The binder covers a largely helical surface of the Co-chaperone DjlA N-terminal domain-containing protein from Rhodospirillales. A tyrosine, a methionine and an isoleucine form a mostly nonpolar patch among charged residues, and a loop and its adjoining helix add a cluster of acidic side chains. The binder is a nanobody (VHH) of 118 residues.

Target sequence: MDHYLKDLKMSVYEDGSIDESEVKTLRSVLARGLGRDEVQVLLDINTILSGSDYPSSFEDLFVDSLTTFALDGGTTISDDTWAWLKGHLLRDGTVDDLERKALQAIRAAAESVPDDLAALAG

Starting nanobody: QVQLQESGGGLVQAGGSLRLSCAASGSTFSIIDMGWYRQAPGKEREFVAAILVSGLELYADSVKGRFTISRDNAKNTVYLQMNSLKPEDTAVYYCAVRTRLGGGKRYWGQGTQVTVSS

The predicted pose of the binder on its target:
Amino acid sequence: MDHYLKDLKMSVYEDGSIDESEVKTLRSVLARGLGRDEVQVLLDINTILSGSDYPSSFEDLFVDSLTTFALDGGTTISDDTWAWLKGHLLRDGTVDDLERKALQAIRAAAESVPDDLAALAG
Amino acid sequence: QVQLQESGGGLVQAGGSLRLSCAASGSTFSIIDMGWYRQAPGKEREFVAAILVSGLELYADSVKGRFTISRDNAKNTVYLQMNSLKPEDTAVYYCAVRTRLGGGKRYWGQGTQVTVSS
Repeated sequence: MDHYLKDLKMSVYEDGSIDESEVKTLRSVLARGLGRDEVQVLLDINTILSGSDYPSSFEDLFVDSLTTFALDGGTTISDDTWAWLKGHLLRDGTVDDLERKALQAIRAAAESVPDDLAALAG
Repeated sequence: QVQLQESGGGLVQAGGSLRLSCAASGSTFSIIDMGWYRQAPGKEREFVAAILVSGLELYADSVKGRFTISRDNAKNTVYLQMNSLKPEDTAVYYCAVRTRLGGGKRYWGQGTQVTVSS
């Protein structure tokens, strides 16, 4: 599976795009486990696609996966999980549009969130 | 508005090594990836290697195992360690960066010549 995900990232980098078929396959792969490594794949693909169009199915996968990861079956995001996610989203103290949508979805789904998460979500 | 300064090119015998450097300056915009492309005379510019802000390294098949990309985030500098050089690696090597606020726009250096003699 690591080989497929590495090849996918290279393919998306070369093409500057991800198609519906690749999103469908990615969704099925991530359904088998959604930990930090899997979220990093989504973050890398979003980074690669910066400034490009992508299908709404990728946006949905990104937002749904980050929300599921963040709450981990609960009603809040743990301090440890938020520290990890923040450290892998923020390189200059900002988030892009898709990352912001994911933070907004986490805020909407959670009973409460850290103040800095709420600020980044806007 | 990003300025790129490349260095480290030169003449080397086949089997030798070179290390390219590229420092980015000017803009306060976050760099999302840095990379290297090359162009041999009469050919199109081709991808060599890139490193994402996450640390993910991507390589063209023709250089895997021989070239290593790395970066120093504090200096906004990317490096390309080129080992086991072959005459077909002869090209002008261009540094390229993309920024978060640039909408995916790639900024290019002026290039540095690498010549590998047999």

All structures and binding changes are computed predictions for each variant, not measurements. Residues are numbered sequentially along each chain, without an antibody numbering scheme. Each mutant is made from and compared with the reference, the best design up to that point.

## Mutant 1: D33T

Asp33, in the binder's CDR1, rests against target Tyr13. The bottom line on D33T is much poorer predicted binding. The mutant cannot be placed confidently on the target, so its contacts are unknown; the short, branched threonine may be a poor partner for the tyrosine.

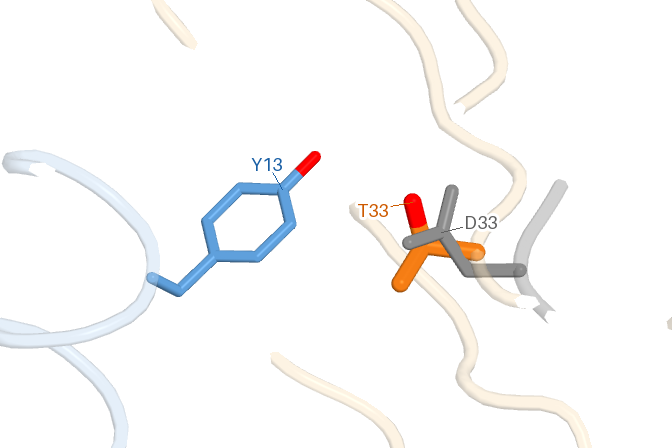
D33T beside target Tyr13, with the old side chain in gray, the new one in orange and the target in blue. Here and below, any dashes link polar atoms that lie close in one sampled model; the discussion ignores those that don't recur across predictions.

## Mutant 2: S54H

Ser54, in CDR2, hydrogen-bonds to target Asp44. The computed verdict on S54H is worsened binding. His54 instead bonds to the backbone of target His88 and leans on Arg91, while binder Phe29 meets target Asp92. These gains apparently do not repay the lost bond to Asp44.

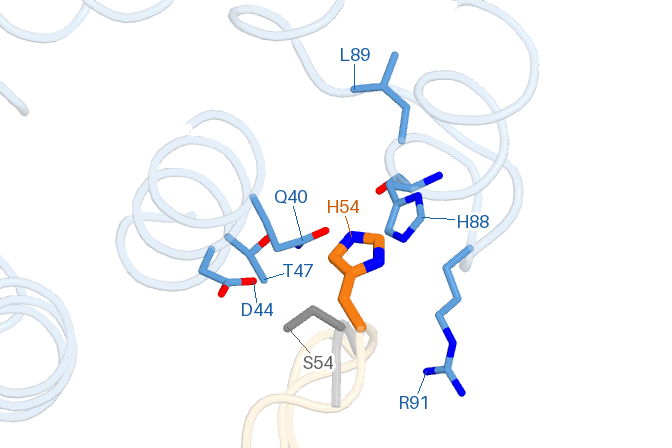
S54H with target Asp44, His88 and Arg91.

## Mutant 3: D33L

D33L replaces the binder's aspartate beside target Tyr13 with a nonpolar residue of similar shape. Under this mutation, predicted affinity falls sharply. Leu33 still contacts Tyr13, binder Tyr37 gains a hydrogen bond to it, and binder Ile32 meets target Thr47. The contacts do not explain the loss, although both substitutions at 33 remove a carboxylate.

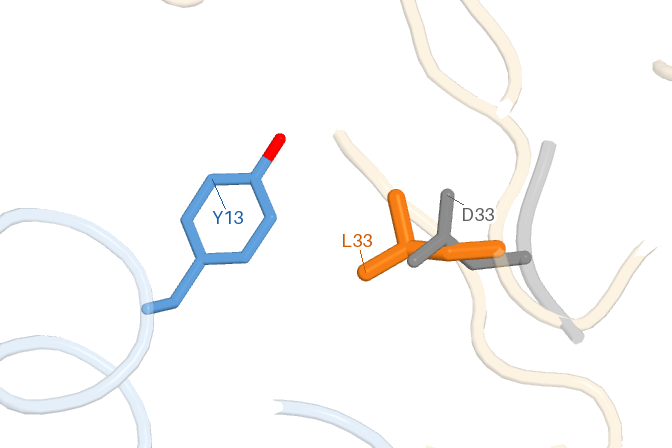
D33L beside target Tyr13.

## Mutant 4: L52N

Leu52, in CDR2, lies against target Asp44, Thr47 and Ile48. With L52N in place, the nanobody is expected to bind far more loosely. No reliable binding geometry emerges. An amide is costly to remove from water and probably cannot replace leucine's hydrophobic contact with this helix.

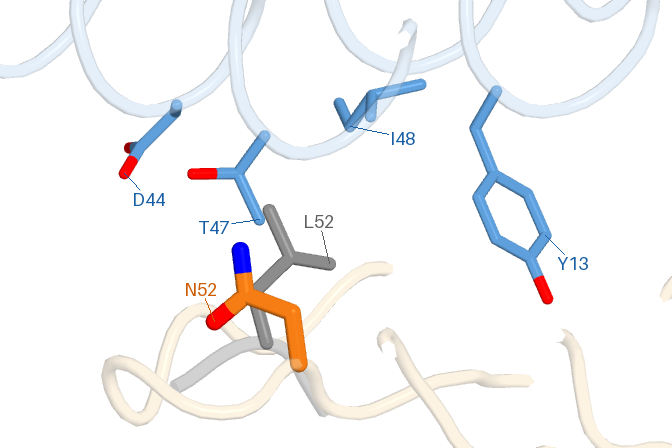
L52N with target Tyr13, Asp44, Thr47 and Ile48.

## Mutant 5: L56I

Leu56, in CDR2, contacts target Lys9 and Asp44. The net result of L56I is much poorer modelled binding. Ile56 only grazes those residues, and binder Leu52 loses target Thr47. Branching nearer the backbone may shorten the side chain's reach and disturb the loop.

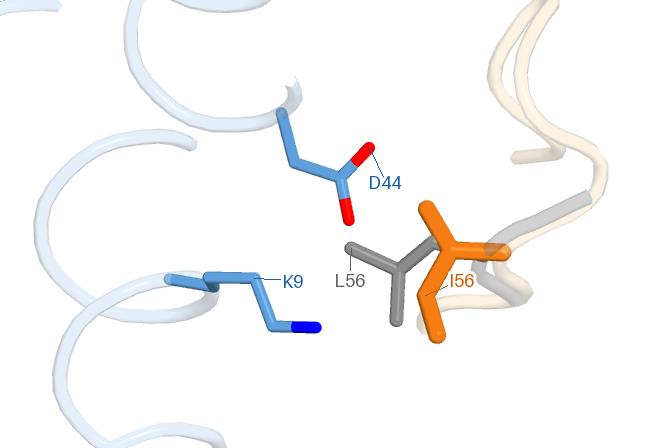
L56I with target Lys9 and Asp44.

## Mutant 6: R98G

Arg98, in CDR3, hydrogen-bonds to the backbone of target Ile48. The verdict on R98G is weaker predicted binding. Gly98 makes no lasting contact, and the salt bridge from binder Arg100 to target Asp96 disappears. The backbones of binder Leu101 and Gly102 now bond to target Ser50, suggesting that the loop rearranges without making up for its lost anchor.

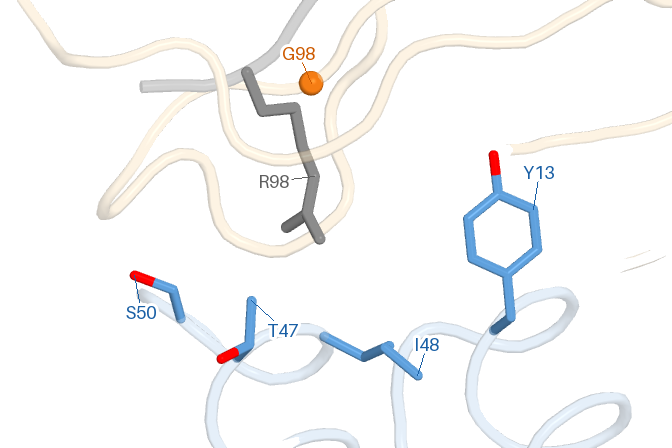
R98G with target Thr47, Ile48 and Ser50.

## Mutant 7: I32N, L58T, R100F

Binder Ile32 brushes target Thr47 and Ser50, Leu58 covers target Met10 and Tyr13, and Arg100 forms salt bridges with target Asp96 and Glu99. Under I32N, L58T and R100F, computed affinity drops steeply. The pose is uncertain. Losing the positive charge or the nonpolar cover could be responsible, but the effects cannot be separated.

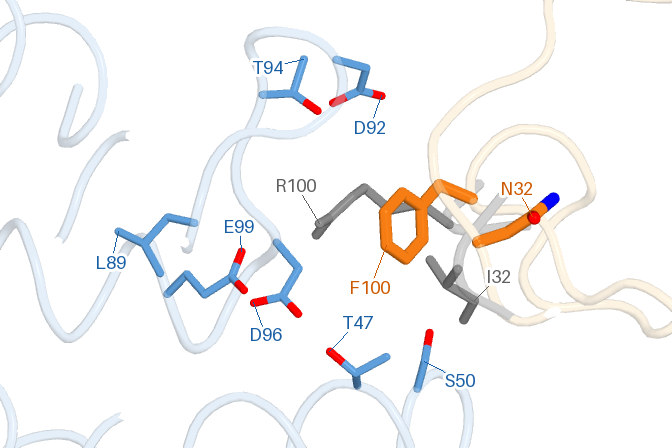
R100F and I32N, laid onto the reference pose, with target Thr47, Ser50, Asp96 and Glu99.

## Mutant 8: V53I, Y59N, G103S

Binder Val53 sits against target Arg91, while Tyr59 skims target Met10 and Gly103 skims target Ser50 and Gly51. Carrying V53I, Y59N and G103S, the nanobody is predicted to bind about as before, and the reference stays. Ile53 only brushes target Leu90, and Asn59 and Ser103 remain marginal. These positions seem tolerant, though opposing effects could cancel.

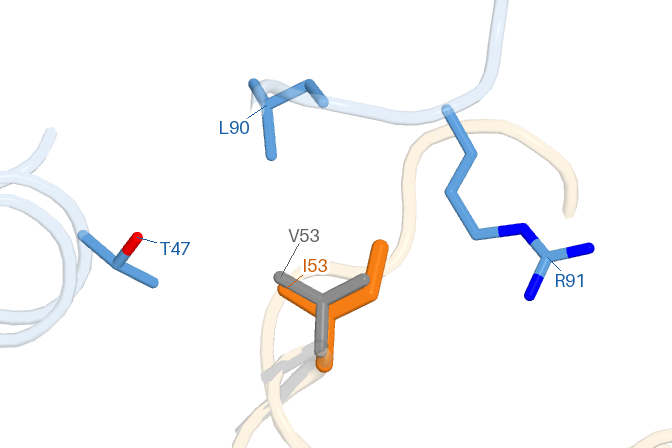
V53I with target Thr47, Leu90 and Arg91.

## Mutant 9: I32R, L58F, R100Y

These mutations replace binder Ile32 near target Thr47 and Ser50, Leu58 on target Met10 and Tyr13, and Arg100 at the acidic cluster. Together they come down to much poorer predicted binding. No dependable pose results, and no single mutation can be blamed, although the charge at 100 is again removed.

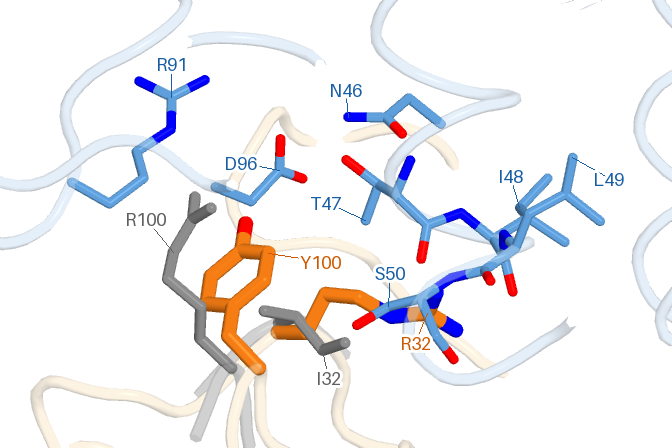
R100Y and I32R, laid onto the reference pose, with target Thr47, Ser50 and Asp96.

## Mutant 10: L56F

L56F puts an aromatic ring where binder Leu56 meets target Lys9 and Asp44. Modelled binding is judged steady, and the starting design remains the reference. Phe56 lies along target Lys6 and Lys9, while contact with target Thr47 passes from binder Leu52 to Ile32. The exchange appears roughly even.

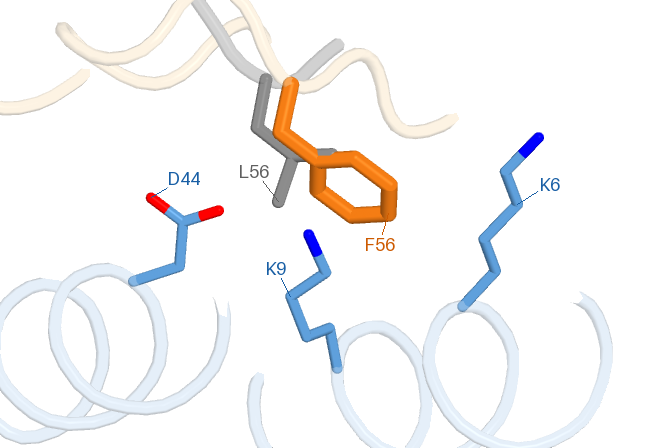
L56F with target Lys6, Lys9 and Asp44.

## Mutant 11: L52F, V53A, L56F

In CDR2, Leu52 touches target Asp44, Thr47 and Ile48, Val53 touches target Arg91, and Leu56 touches target Lys9 and Asp44. Under L52F, V53A and L56F, expected affinity goes far down. The complex cannot be modelled with confidence. Since L56F alone is neutral, the cause probably lies in the other mutations or in the combination.

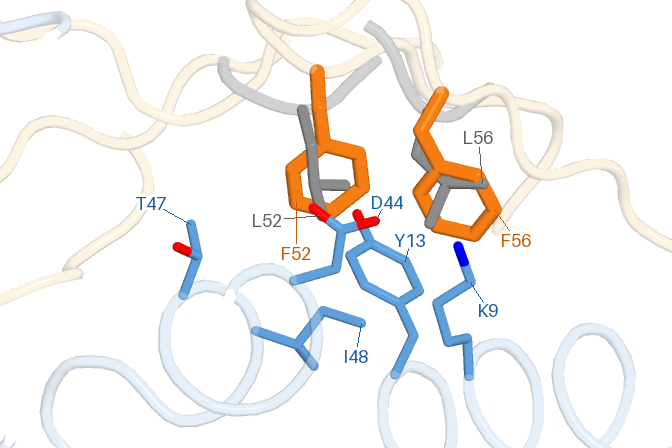
L52F and L56F with target Lys9, Asp44, Thr47 and Ile48.

## Mutant 12: S54D

S54D puts a carboxylate in place of the binder hydroxyl that bonds to target Asp44. Once it is introduced, the nanobody is predicted to bind much more loosely. Asp54 forms a salt bridge with target Lys9 but sits close to Asp44, which binder Leu52 no longer contacts. Repulsion between the acids likely outweighs the new pairing.

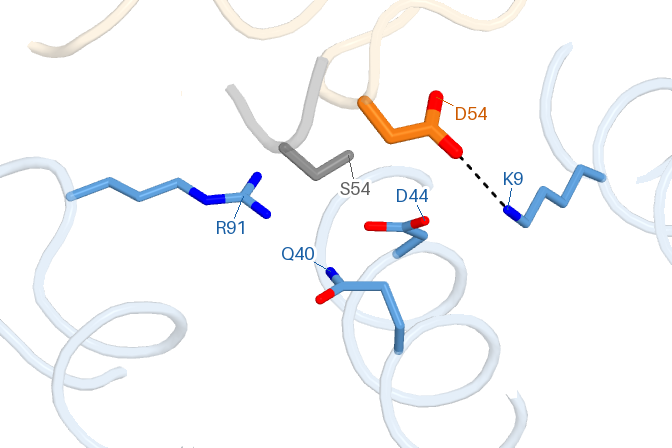
S54D with target Lys9, Gln40, Asp44 and Arg91.

## Mutant 13: L52F

L52F alone enlarges the binder side chain on target Asp44, Thr47 and Ile48. The bottom line is poorer computed binding. Phe52 keeps Thr47 and Ile48 but trades Asp44 for target Tyr13, and binder Arg100 loses target Asp96. Together with L52N, this suggests a site suited to leucine in both size and hydrophobicity.

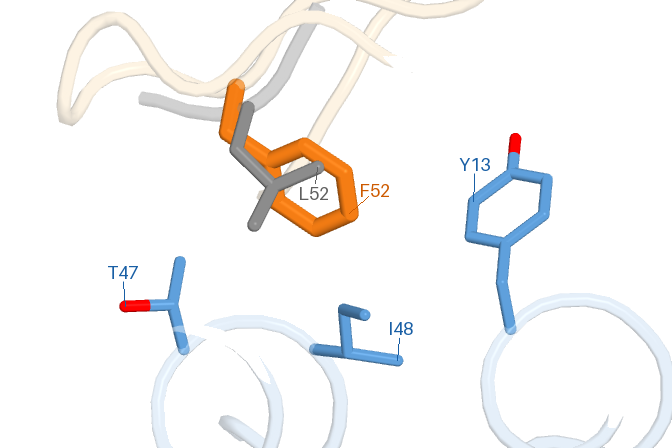
L52F with target Tyr13, Thr47 and Ile48, the old binder laid onto the new pose.

## Mutant 14: L58F

Leu58, in CDR2, rests on target Met10 and Tyr13. The verdict on L58F is improved predicted binding, and this mutant becomes the reference. Phe58 keeps those partners and reaches target Lys9; binder Ile32 gains target Thr47, while framework Phe47 loses Met10. The broader ring probably covers the nonpolar patch more fully.

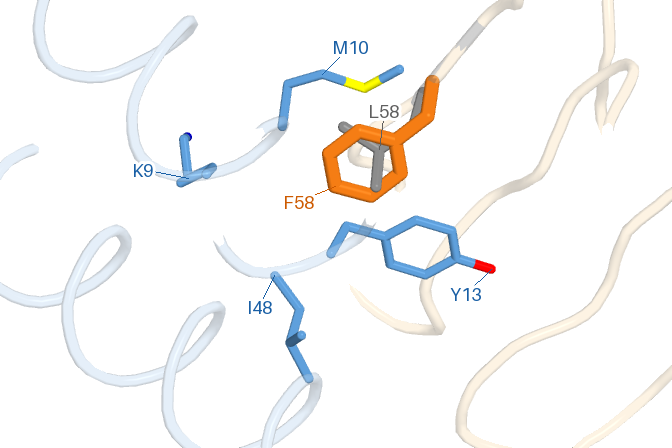
L58F with target Lys9, Met10, Tyr13 and Ile48.

## Mutant 15: L56F

Alongside Phe58, binder Leu56 still contacts target Lys9 and Asp44. Under L56F, predicted affinity holds steady, and the reference is unchanged. The ring again lies against target Lys6 and Lys9, while binder Asp33 loses the packing and hydrogen bond it has with target Tyr13 in this reference. Gain and loss may offset each other.

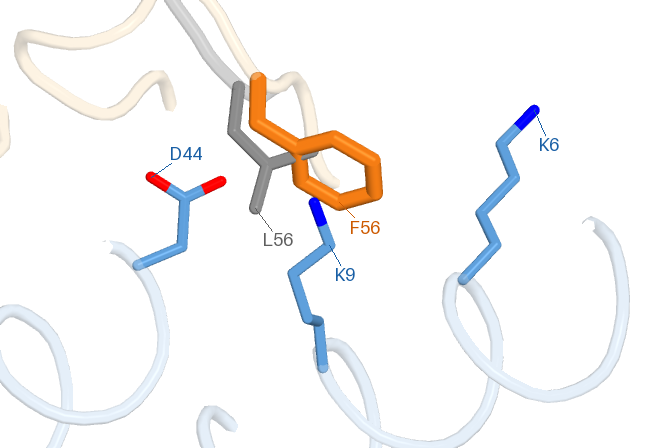
L56F with target Lys6, Lys9 and Asp44.

## Mutant 16: D33T, F58L, R98K

Binder Asp33 bonds to target Tyr13, Phe58 covers target Lys9, Met10 and Tyr13, and Arg98 bonds to the backbone of target Ile48. With D33T, F58L and R98K in place, the nanobody is expected to bind far more loosely. Lys98 preserves the backbone bond, but Thr33 touches Tyr13 without a hydrogen bond and Leu58 gives up Lys9. The earlier single mutants implicate D33T and F58L; the effect of R98K is unresolved.

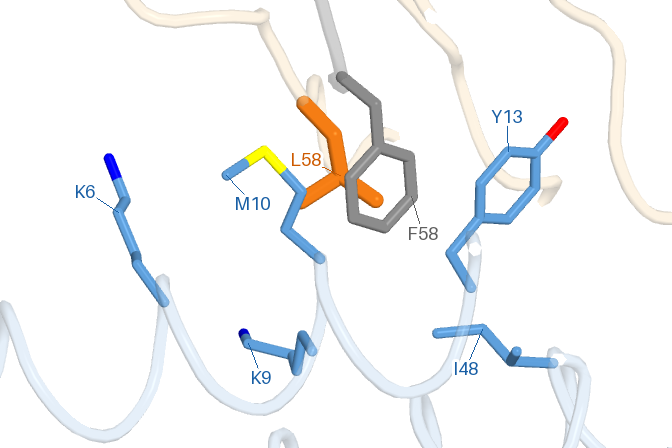
F58L with target Lys9, Met10 and Tyr13.

## Mutant 17: R100K

In the current reference, Arg100 of CDR3 forms salt bridges with target Asp92 and Glu99. The net result of R100K is improved modelled binding, and it is carried forward. Lys100 keeps Glu99, lies against target Val95 and hydrogen-bonds to the backbone of target Leu89 and Thr94. Its compact ammonium group seems to fit among the backbone carbonyls better than arginine's flat guanidinium.

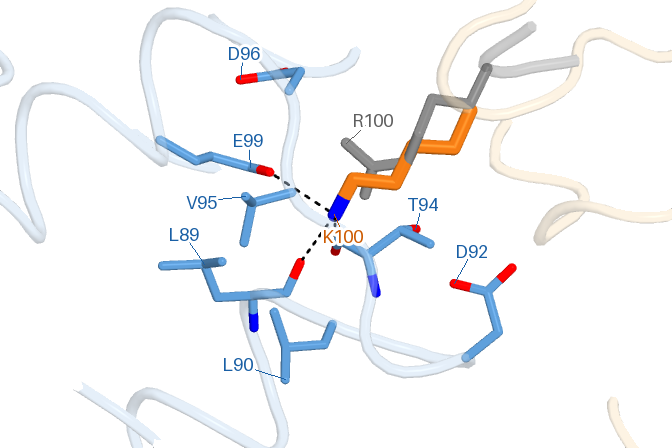
R100K with target Leu89, Asp92, Thr94, Val95 and Glu99.

## Mutant 18: I32M, D33E, L56F

Binder Ile32 contacts target Thr47, Asp33 touches and bonds to target Tyr13, and Leu56 meets target Lys9 and Asp44. The computed verdict on I32M, D33E and L56F is improved binding, and all three enter the reference. Met32 only grazes Thr47, Glu33 retains the Tyr13 interactions, and Phe56 lies on target Lys6 and Lys9. Binder Ser54 gains target Gln40, while binder Leu52 loses Thr47 and Phe58 loses Lys9. This mutant alone cannot apportion the gain.

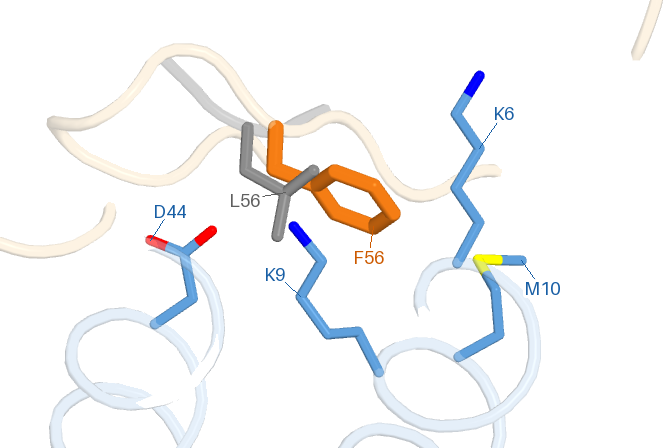
L56F with target Lys6, Lys9, Met10 and Asp44.

## Mutant 19: E33D

E33D shortens by one methylene the binder side chain that touches and bonds to target Tyr13. Under this reversion, predicted affinity falls sharply, so Glu33 stays. Asp33 scarcely reaches Tyr13; binder Lys100 also loses a bond to the backbone of target Leu90, and binder Leu101 loses target Asp96. Glutamate's reach appears important alongside Met32 and Phe56, although aspartate can bond to Tyr13 in earlier references.

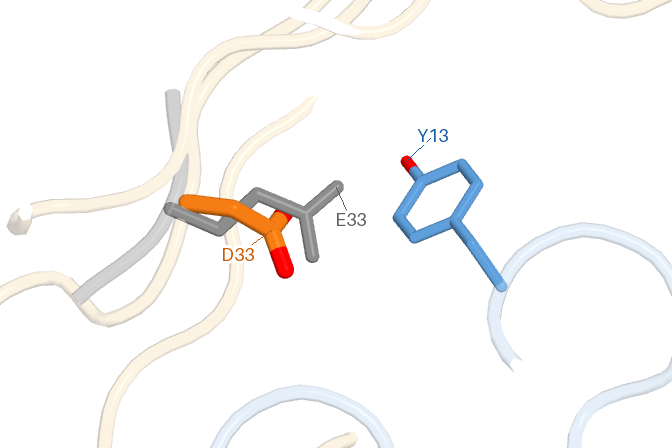
E33D beside target Tyr13.

## Resulting design

The best design is mutant 18, which carries I32M, D33E, L56F, L58F and R100K. It is predicted to bind far better than the starting nanobody, and its interface is modelled with confidence.

Final sequence: QVQLQESGGGLVQAGGSLRLSCAASGSTFSIMEMGWYRQAPGKEREFVAAILVSGFEFYADSVKGRFTISRDNAKNTVYLQMNSLKPEDTAVYYCAVRTKLGGGKRYWGQGTQVTVSS

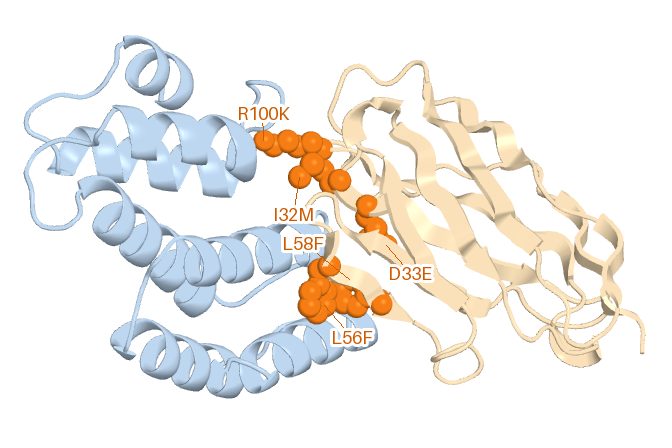
The final complex, with the target in pale blue, the binder in pale orange and the side chains that differ from the start as orange spheres.

## What the target wants

Around target Met10, Tyr13 and Ile48, the predictions favor phenylalanine at binder position 58, leucine at 52 and an acid at 33 long enough to hydrogen-bond to Tyr13, which in the final design means glutamate. Target Asp44 is best met by a small, neutral hydrogen-bond donor, serine, at 54. Position 56 accepts leucine or phenylalanine against target Lys9.

In CDR3, they favor a long donor such as arginine at 98, reaching the target backbone around Thr47 and Ile48, and lysine at 100, pairing with target Glu99 and nearby carbonyls. Binder Ser30 on target Asp92 and Phe47 on target Tyr13 also belong to the interface, but are untested.

The predictions disfavor threonine or leucine at 33, asparagine or phenylalanine at 52, histidine or a negative charge at 54, isoleucine at 56 and glycine at 98. Uncharged aromatics at 100 also look unfavorable, though that evidence comes only from combined mutations.